# Fitting a helical minibinder to an acidic site with a hydrophobic patch

A surface rich in aspartate and glutamate poses an awkward chemical problem. Its carboxylates offer salt bridges, but they are comfortable in water and costly to bury without a partner. At this site, on an FeS cluster biogenesis domain-containing protein from Agaricomycetes, they lay beside phenylalanine, methionine and isoleucine side chains, so a binder had to accommodate charged and oily groups at close quarters.

All structures and binding effects described here were predicted by computation, and none was measured in an experiment.

The target sequence: MSSKIPKIPASRAEVQTSPTPQELEDAEMEADIIPEDQVQLMLTDRAAQQLRLISSREGNSQAAVRISVDSGGCHGFQYKIELATQRDPGDYHLVHPSVQPSNVYIDPISLSMINGSTVDFATELIGSSFRVVDNPHAKGGCGCGVSWEMK

The starting minibinder, 72 residues long: PSLRELKRIERETVATLRAMRRTLRAMRRAIDAMGGNSPAVRRAKLAYIHLLIENMKLQRFLRAVRRAIARA

Modelled complex:
């Protein structure tokens, strides 16, 4: 058997900062902390390159995307990806191991629901966007790309 | 909003977050006590996850209120 579709190059994200129990307590946050060695979020090379471009354009080496899960949509959950200028207390700070700066911030609640996924950046006919794909916690893969259902 | 009002909002938000944490802990204990993977347990786990998300959103709101206080 042969593959007709090349793999998009990706690497496992490197954890720069993990949330601390004190940060969660200070924030009145109820969350479990995933140990660094169990954080298995993939960043594609092209997503990391876009993050580096964002840092350059913003003039801010801490510029990032924040990835979170929100309630809503026809399947119960949505990915929310937005620009961020700094880490918030309680965030994981992730980077691509070889393409930097490439900052990603994720709260521990959202990470528990998307761990094992791939963060990609894709160009479509109508624009370019970051996407979360191959989420092992989602039924039927990534669905429509806007909403998803928990297994 | 005035500095006095922002500080009132901060206190109320913290109180709400603490109440949510108590509820989340109680829900987790109930889910653990039920055990198994019945449809009722699945519904309880989904409700718990949705409340976790609301807790996180209120956390972000609190952070924004605290930034506004610092700038006042």
């Amino acid at each position: 058997m042969s593959s007709k579709i090349p793999k998009i190059p990706a690497s496992r994200a490197e954890v720069q900062t993990s949330p601390t129990p004190q940060e969660l307590e200070d924030a009145e946050m109820e969350a479990d902390i995933i140990p660094e060695d169990q954080v298995q979020l993939m960043l594609t090379d092209r997503a990391a390159q876009q993050l580096r471009l964002i840092s350059s354009r913003e003039g801010n080496s801490q510029a990032a995307v924040r990835i979170s899960v929100d309630s809503g949509g026809c399947h119960g959950f949505q990915y929310k990806i937005e620009l961020a200028t700094q880490r918030d207390p309680g965030d994981y700070h992730l980077v691509h191991p070889s393409v930097q700066p490439s900052n990603v911030y994720i709260d521990p609640i959202s990470l528990s629901m998307i761990n094992g996924s791939t963060v990609d950046f894709a160009t479509e006919l109508i624009g370019s966007s970051f996407r979360v794909v191959d989420n092992p916690h989602a039924k039927g893969g990534c669905g429509c790309g806007v909403s998803w259902e928990m297994k | 909003p005035s500095l006095r009002e922002l500080k009132r909002i901060e206190r109320e938000t913290v109180a709400t977050l603490r109440a949510m944490r108590r509820t989340l802990r109680a829900m987790r204990r109930a889910i653990d006590a039920m055990g198994g993977n019945s449809p009722a347990v699945r519904r309880a786990k989904l409700a718990y996850i949705h409340l976790l998300i609301e807790n996180m959103k209120l956390q972000r709101f609190l952070r924004a209120v605290r930034r506004a206080i610092a700038r006042a």

The binder's first helix presented arginines to the target's acidic stretch from Glu25 to Asp32. Its second helix laid hydrophobic residues against target Phe77 and Met113, then ran on toward the loop around target Asp88. Each trial was compared with the parent sequence, meaning the best design up to that point.

## Trial 1: p.Met56Val

Grafting p.Met56Val onto the starting design improved its predicted grip on the target. Binder Met56, in the second helix, had rested against target Met29 and Asp107. Valine kept Asp107 and exchanged Met29 for Ile109, while binder Arg60 gained a contact with target Arg66. A compact side chain with less flexibility to lose may have suited this spot. The swap was carried forward.

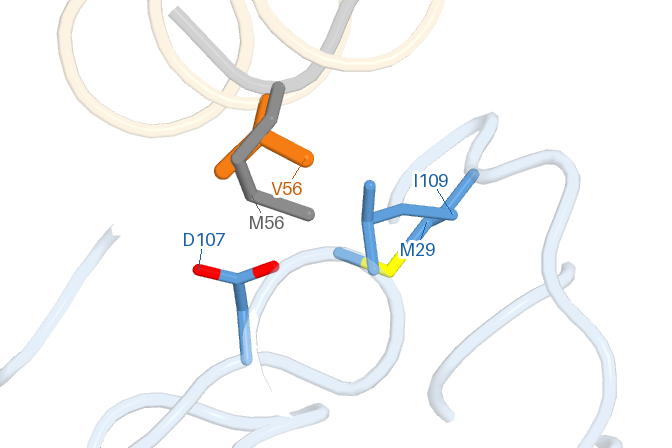
The p.Met56Val swap, with the old side chain in gray, the new one in orange, and target Met29, Asp107 and Ile109 in blue. In every panel, a dashed line is a polar contact in that particular model; the discussion ignores those that don't recur across predictions.

## Trial 2: p.Arg63Gln

Modelling p.Arg63Gln suggested better binding to the target. Farther along the second helix, binder Arg63 had touched target Asp88 and Pro89, with a salt bridge to the first and a hydrogen bond to the backbone of the second. Glutamine retained only the packing against Pro89.

Elsewhere, however, binder Arg66 gained a hydrogen bond to the backbone of target Asp26, and binder Arg67 settled against target Gln86. These neighbors may have more than repaid the lost salt bridge. Gln63 joined the parent sequence.

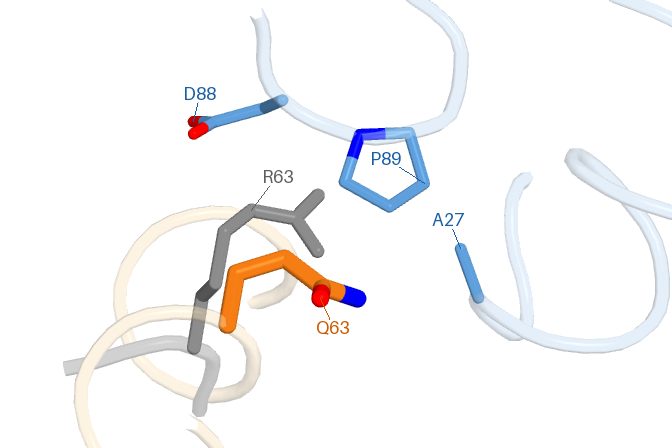
The p.Arg63Gln swap beside target Ala27, Asp88 and Pro89.

## Trial 3: p.Leu52Phe

Introducing p.Leu52Phe into the binder decreased its predicted affinity. Leu52, on the second helix, had lain against target Glu30 and Ile109. Phenylalanine kept both and also reached target Ala31, but binder Leu24 lost touch with target Glu30, binder Asn55 lost its hydrogen bond to that residue's backbone, and binder Ile53 parted from target Met113. The bulky ring seemed to fit at its neighbors' expense, and leucine stayed.

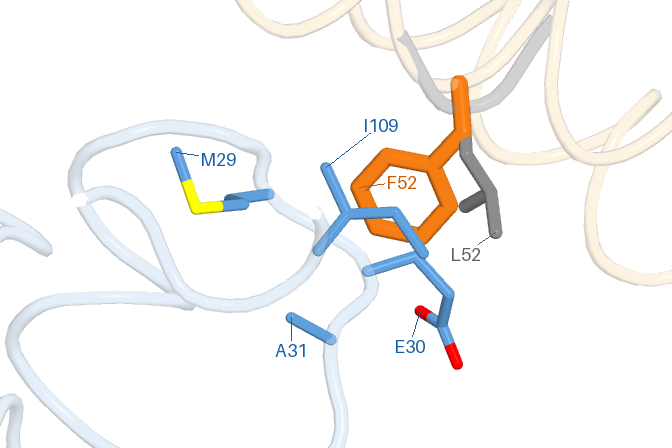
The p.Leu52Phe swap among target Met29, Glu30, Ala31 and Ile109.

## Trial 4: p.Leu24Met/p.Ile53Glu

Grafting p.Leu24Met/p.Ile53Glu onto the parent sequence greatly loosened its modelled grip. In the first helix, Met24 met target Glu30 just as leucine had. In the second, Ile53 had nestled among target Val69, Asp70, Phe77 and Met113, whereas glutamate touched only Gly76 and Phe77.

The whole binder shifted. Its Arg21 and Leu52 found new contacts, but its Arg42 lost hydrogen bonds to the target backbone at Met150 and Lys151, and its Leu46 left target Phe77. Placing a carboxylate in a hydrophobic patch beside an aspartate was the likelier cause, although neither swap was tested alone. Both were dropped.

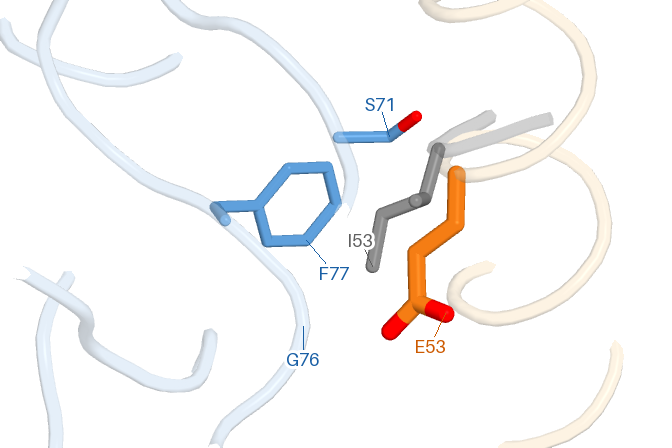
The p.Ile53Glu swap near target Ser71, Gly76 and Phe77, with the old binder laid onto the new pose.

## Trial 5: p.Leu52His

Scoring p.Leu52His suggested essentially unchanged binding. Histidine preserved leucine's contacts with target Glu30 and Ile109 and added a hydrogen bond to the Glu30 backbone. That bond may only have offset the cost of taking a polar ring out of water. The parent sequence kept Leu52.

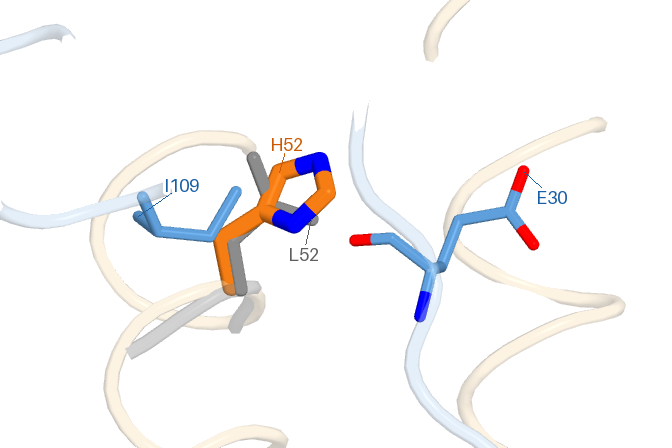
The p.Leu52His swap with target Glu30 and Ile109.

## Trial 6: p.Arg18His/p.Val56His

Introducing p.Arg18His/p.Val56His lowered the computed affinity. On the first helix, Arg18 had packed against target Glu28 and formed a salt bridge with it, while histidine offered only a hydrogen bond. His56 added target Met29 to valine's partners, Asp107 and Ile109.

Nearby, binder Asn55 lost its bond to the target Glu30 backbone, and binder Arg60 lost both its contact with target Arg66 and its salt bridge to target Asp91. Weaker charge pairing, crowding by the new ring at position 56, or both could have been responsible. Neither swap was kept.

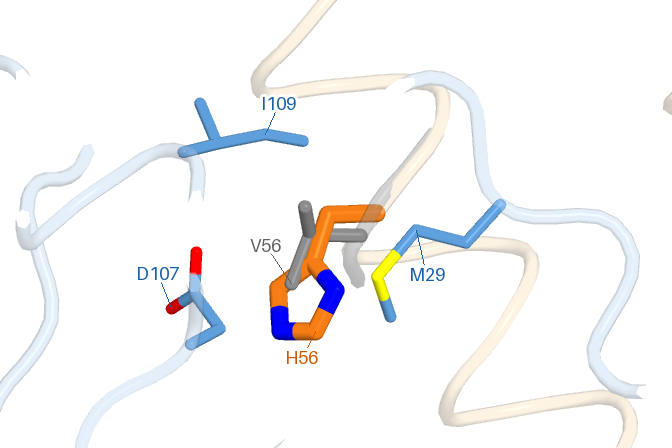
The p.Val56His swap with target Met29, Asp107 and Ile109.

## Trial 7: p.Val56Ile/p.Arg67His

Adding p.Val56Ile/p.Arg67His to the parent sequence loosened its predicted hold. Isoleucine, one carbon larger than valine, reached target Met29 as well as Asp107 and Ile109. Near the end of the second helix, Arg67 had leaned on target Gln86 and paired with Asp88, but histidine merely grazed Gln86. The missing salt bridge was a plausible cause, though a cost from isoleucine could not be excluded. The pair was set aside.

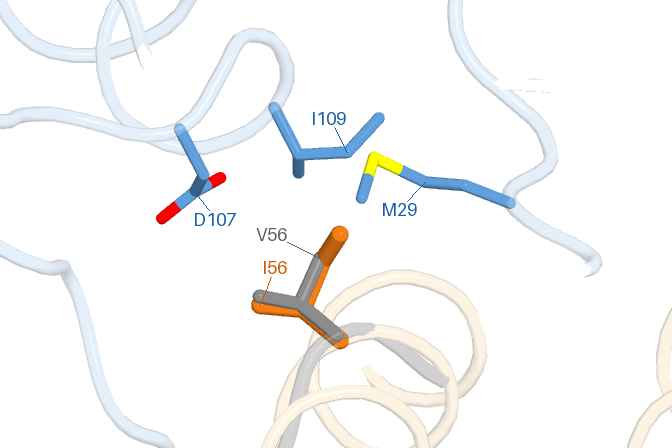
The p.Val56Ile swap beside target Met29, Asp107 and Ile109.

## Trial 8: p.Glu54Phe

Modelling p.Glu54Phe pointed to about the same binding. Glu54, on the second helix, had sat close to the like charge of target Asp70. Phenylalanine removed that charge but found no lasting partner on the target. Meanwhile, binder Lys57 stopped packing against Asp70, and binder Arg60 lost its salt bridge to target Asp107. Any relief from repulsion may have been cancelled by these losses, and Glu54 remained.

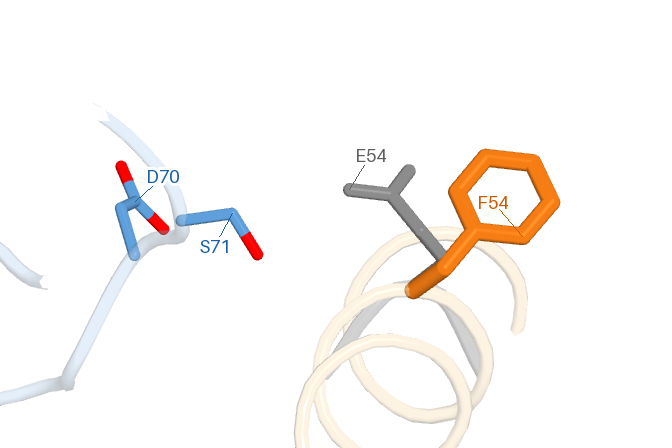
The p.Glu54Phe swap near target Asp70 and Ser71.

## Trial 9: p.Tyr48Arg/p.Gln59Ala

Introducing p.Tyr48Arg/p.Gln59Ala into the second helix increased the binder's predicted affinity. Tyr48 had made no consistent contact with the target, and arginine just brushed target Glu30. Gln59 had touched target Ala27 and Met29, of which alanine kept Met29. Binder Val56 now reached Met29 too, although binder Ile53 lost target Met113 and binder Arg60 lost its salt bridge to target Asp107.

Extra positive charge near an acidic loop may have helped, as may a smaller side chain beside target Met29. The trial could not separate these effects, and both swaps entered the parent sequence.

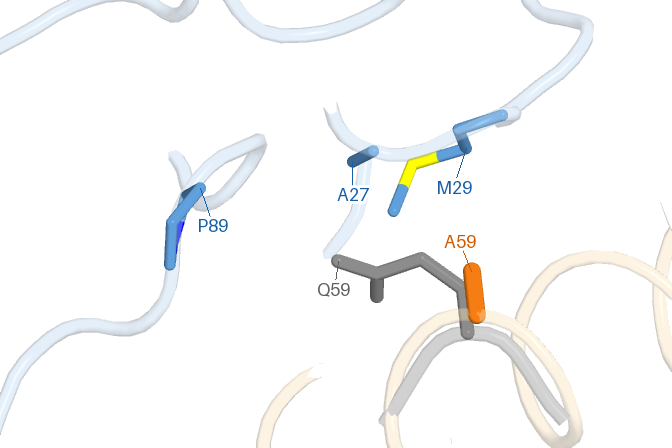
The p.Gln59Ala swap with target Ala27, Met29 and Pro89.

## Trial 10: p.Leu62Phe

Grafting p.Leu62Phe onto the new parent sequence left its modelled grip much as it was. Leu62, on the second helix, had only skimmed target Ala27 and Glu28, whereas phenylalanine rested against Ala27. Binder Gln63 also reached Ala27 and traded its packing against target Pro89 for a backbone hydrogen bond, while binder Arg67 slipped off target Gln86. This looked like an even exchange, and the swap was not retained.

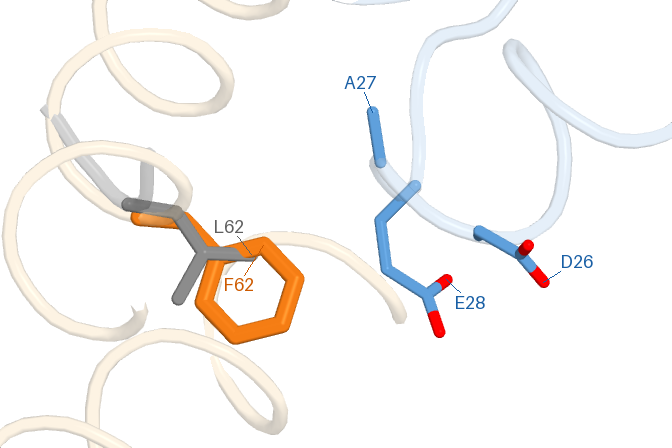
The p.Leu62Phe swap alongside target Asp26, Ala27 and Glu28.

## Trial 11: p.Leu17Tyr/p.Ile49Val

Scoring p.Leu17Tyr/p.Ile49Val suggested poorer binding. In the first helix, tyrosine kept leucine's contact with target Glu28 and added Met29. In the second, valine touched target Phe77 and Met113, as isoleucine had. The contacts did not explain the decline, which could have come from either swap. Both were discarded.

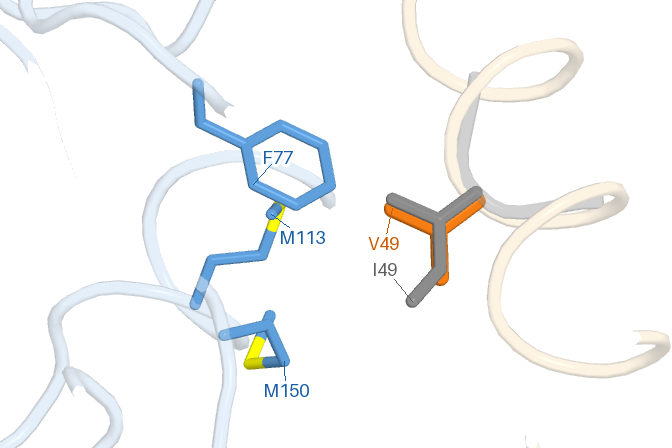
The p.Ile49Val swap with target Phe77, Met113 and Met150.

## Trial 12: p.Leu46Met

Introducing p.Leu46Met left the computed affinity about the same. Both side chains reached from the second helix to target Phe77 and Met150, so this part of the hydrophobic patch appeared to accept either nonpolar shape. Leu46 stayed in the parent sequence.

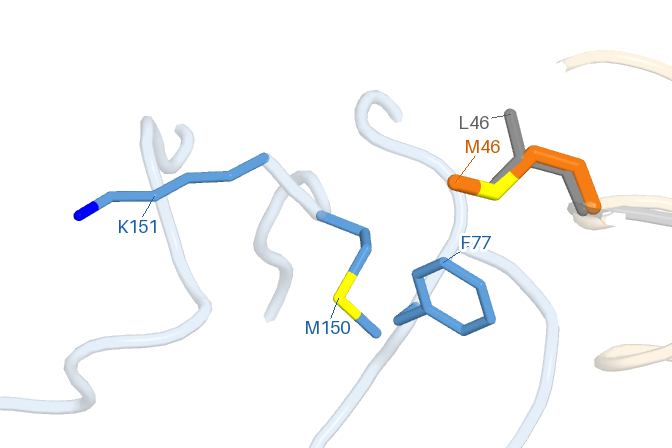
The p.Leu46Met swap beside target Phe77, Met150 and Lys151.

## Trial 13: p.Val14Ile/p.Leu52Gln

Grafting p.Val14Ile/p.Leu52Gln onto the parent sequence made little difference to its predicted grip. Val14, on the first helix, had rested against target Glu28, which isoleucine scarcely reached. Gln52 held on to target Ile109 but gave up Glu30. Binder Arg21 gained packing against that glutamate, perhaps compensating, while binder Val56 lost target Met29. Neither swap was carried forward.

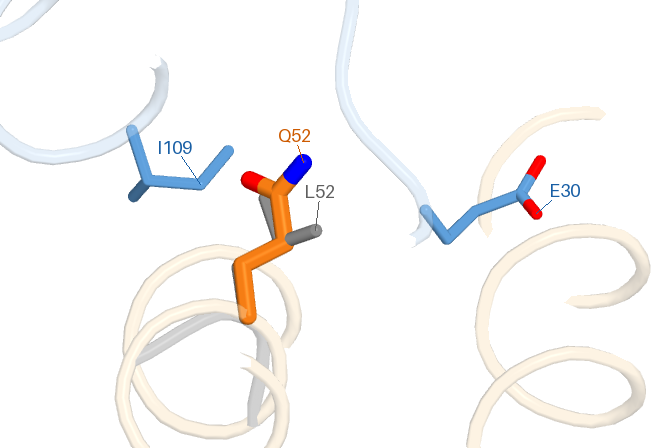
The p.Leu52Gln swap with target Glu30 and Ile109.

## Trial 14: p.Leu17Phe

Modelling p.Leu17Phe suggested weaker binding. Phenylalanine met target Glu28 as leucine had, but neighboring binder Arg18 no longer packed there. Target Met29 also lost binder Val56 and gained binder Asn55. An aromatic ring at position 17 may have disturbed the fit along this loop, a reading consistent with the earlier tyrosine variant. Leu17 was retained.

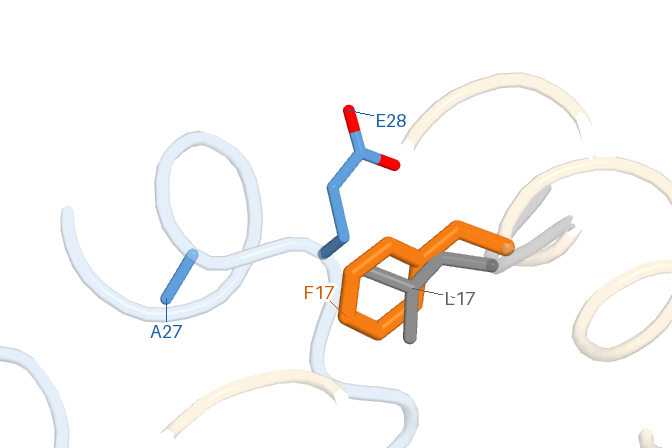
The p.Leu17Phe swap near target Ala27 and Glu28.

## Trial 15: p.Leu17His/p.Arg67Gln

Introducing p.Leu17His/p.Arg67Gln decreased the expected affinity. His17 kept the contact with target Glu28 and added a hydrogen bond to the backbone of target Ala27. Binder Arg67 had packed against target Gln86, bonded to the Arg87 backbone and formed a salt bridge with Asp88, but glutamine managed only a glancing touch on Gln86.

A ring at position 17 and the loss of Arg67 had each appeared in earlier setbacks, so either could have contributed. The parent sequence stood.

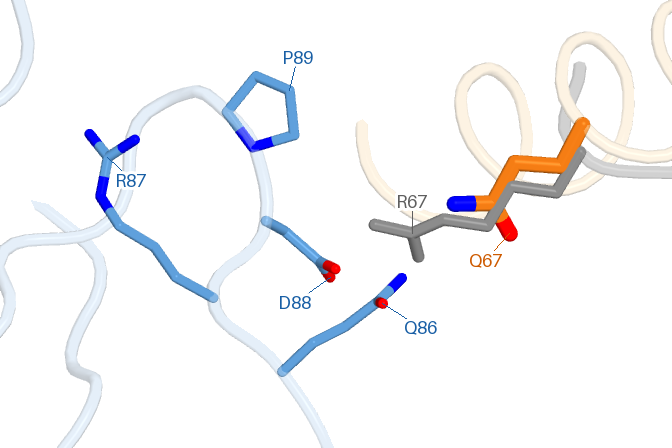
The p.Arg67Gln swap beside target Gln86, Arg87, Asp88 and Pro89.

## Trial 16: p.Leu52Gln

Grafting p.Leu52Gln alone onto the parent sequence left its predicted grip essentially unchanged. Glutamine again kept target Ile109 and released Glu30, binder Arg21 again packed against Glu30, and binder Val56 again lost target Met29. Those rearrangements therefore had not required the swap at position 14. Leucine was kept.

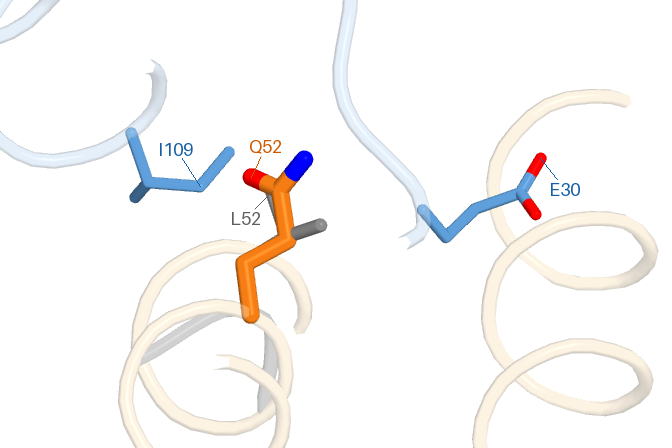
The p.Leu52Gln swap on its own, with target Glu30 and Ile109.

## The resulting design

The best design in the series carried p.Tyr48Arg/p.Met56Val/p.Gln59Ala/p.Arg63Gln, all in the second helix, and its predicted binding ranked far above that of the start.

Its sequence: PSLRELKRIERETVATLRAMRRTLRAMRRAIDAMGGNSPAVRRAKLARIHLLIENVKLARFLQAVRRAIARA

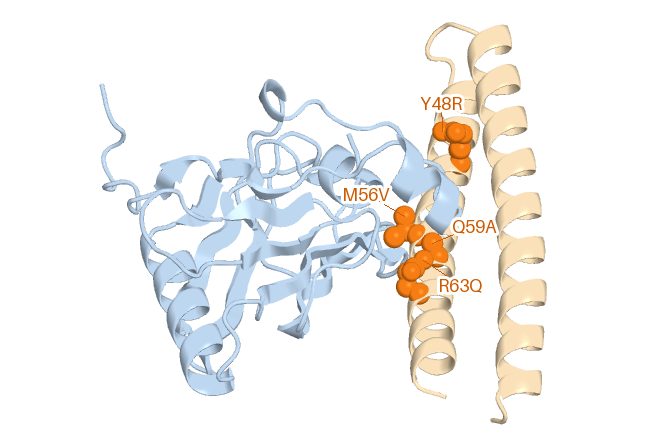
The whole final complex, with the target in pale blue, the binder in pale orange, and the side chains that differ from the start as orange spheres.

## What this target wants from a binder

The predictions favored positive charge along the target's acidic stretches. Binder Arg18, Arg21, Arg25 and Arg28 formed salt bridges across target Glu25, Glu28, Glu30 and Asp32. On the second helix, Lys57 paired with target Asp70, Arg60 with target Asp88 and Asp91, and Arg67 with Asp88. Variants lacking Arg18 or Arg67 fared worse, though each carried a second swap. Not every salt bridge was worth keeping, since glutamine outperformed arginine at binder position 63.

Against target Phe77, the favored design placed nonpolar side chains at binder positions 46, 49 and 53, with leucine or methionine serving about equally at 46. Around them, binder His50 hydrogen-bonded to target Ser71, and binder Arg42 to the backbone at the target's C-terminus. Near target Met29, the predictions leaned toward small binder residues: valine at 56, and alanine at 59 when accompanied by Arg48. Binder position 52 accepted leucine, histidine or glutamine.

The models argued against phenylalanine at binder positions 17 and 52, possibly against other rings at 17, and most strongly against the variant that put glutamate at 53, in the hydrophobic patch. Overall, they favored a nonpolar center flanked by positive charges, with side chains compact enough to leave their neighbors' contacts intact.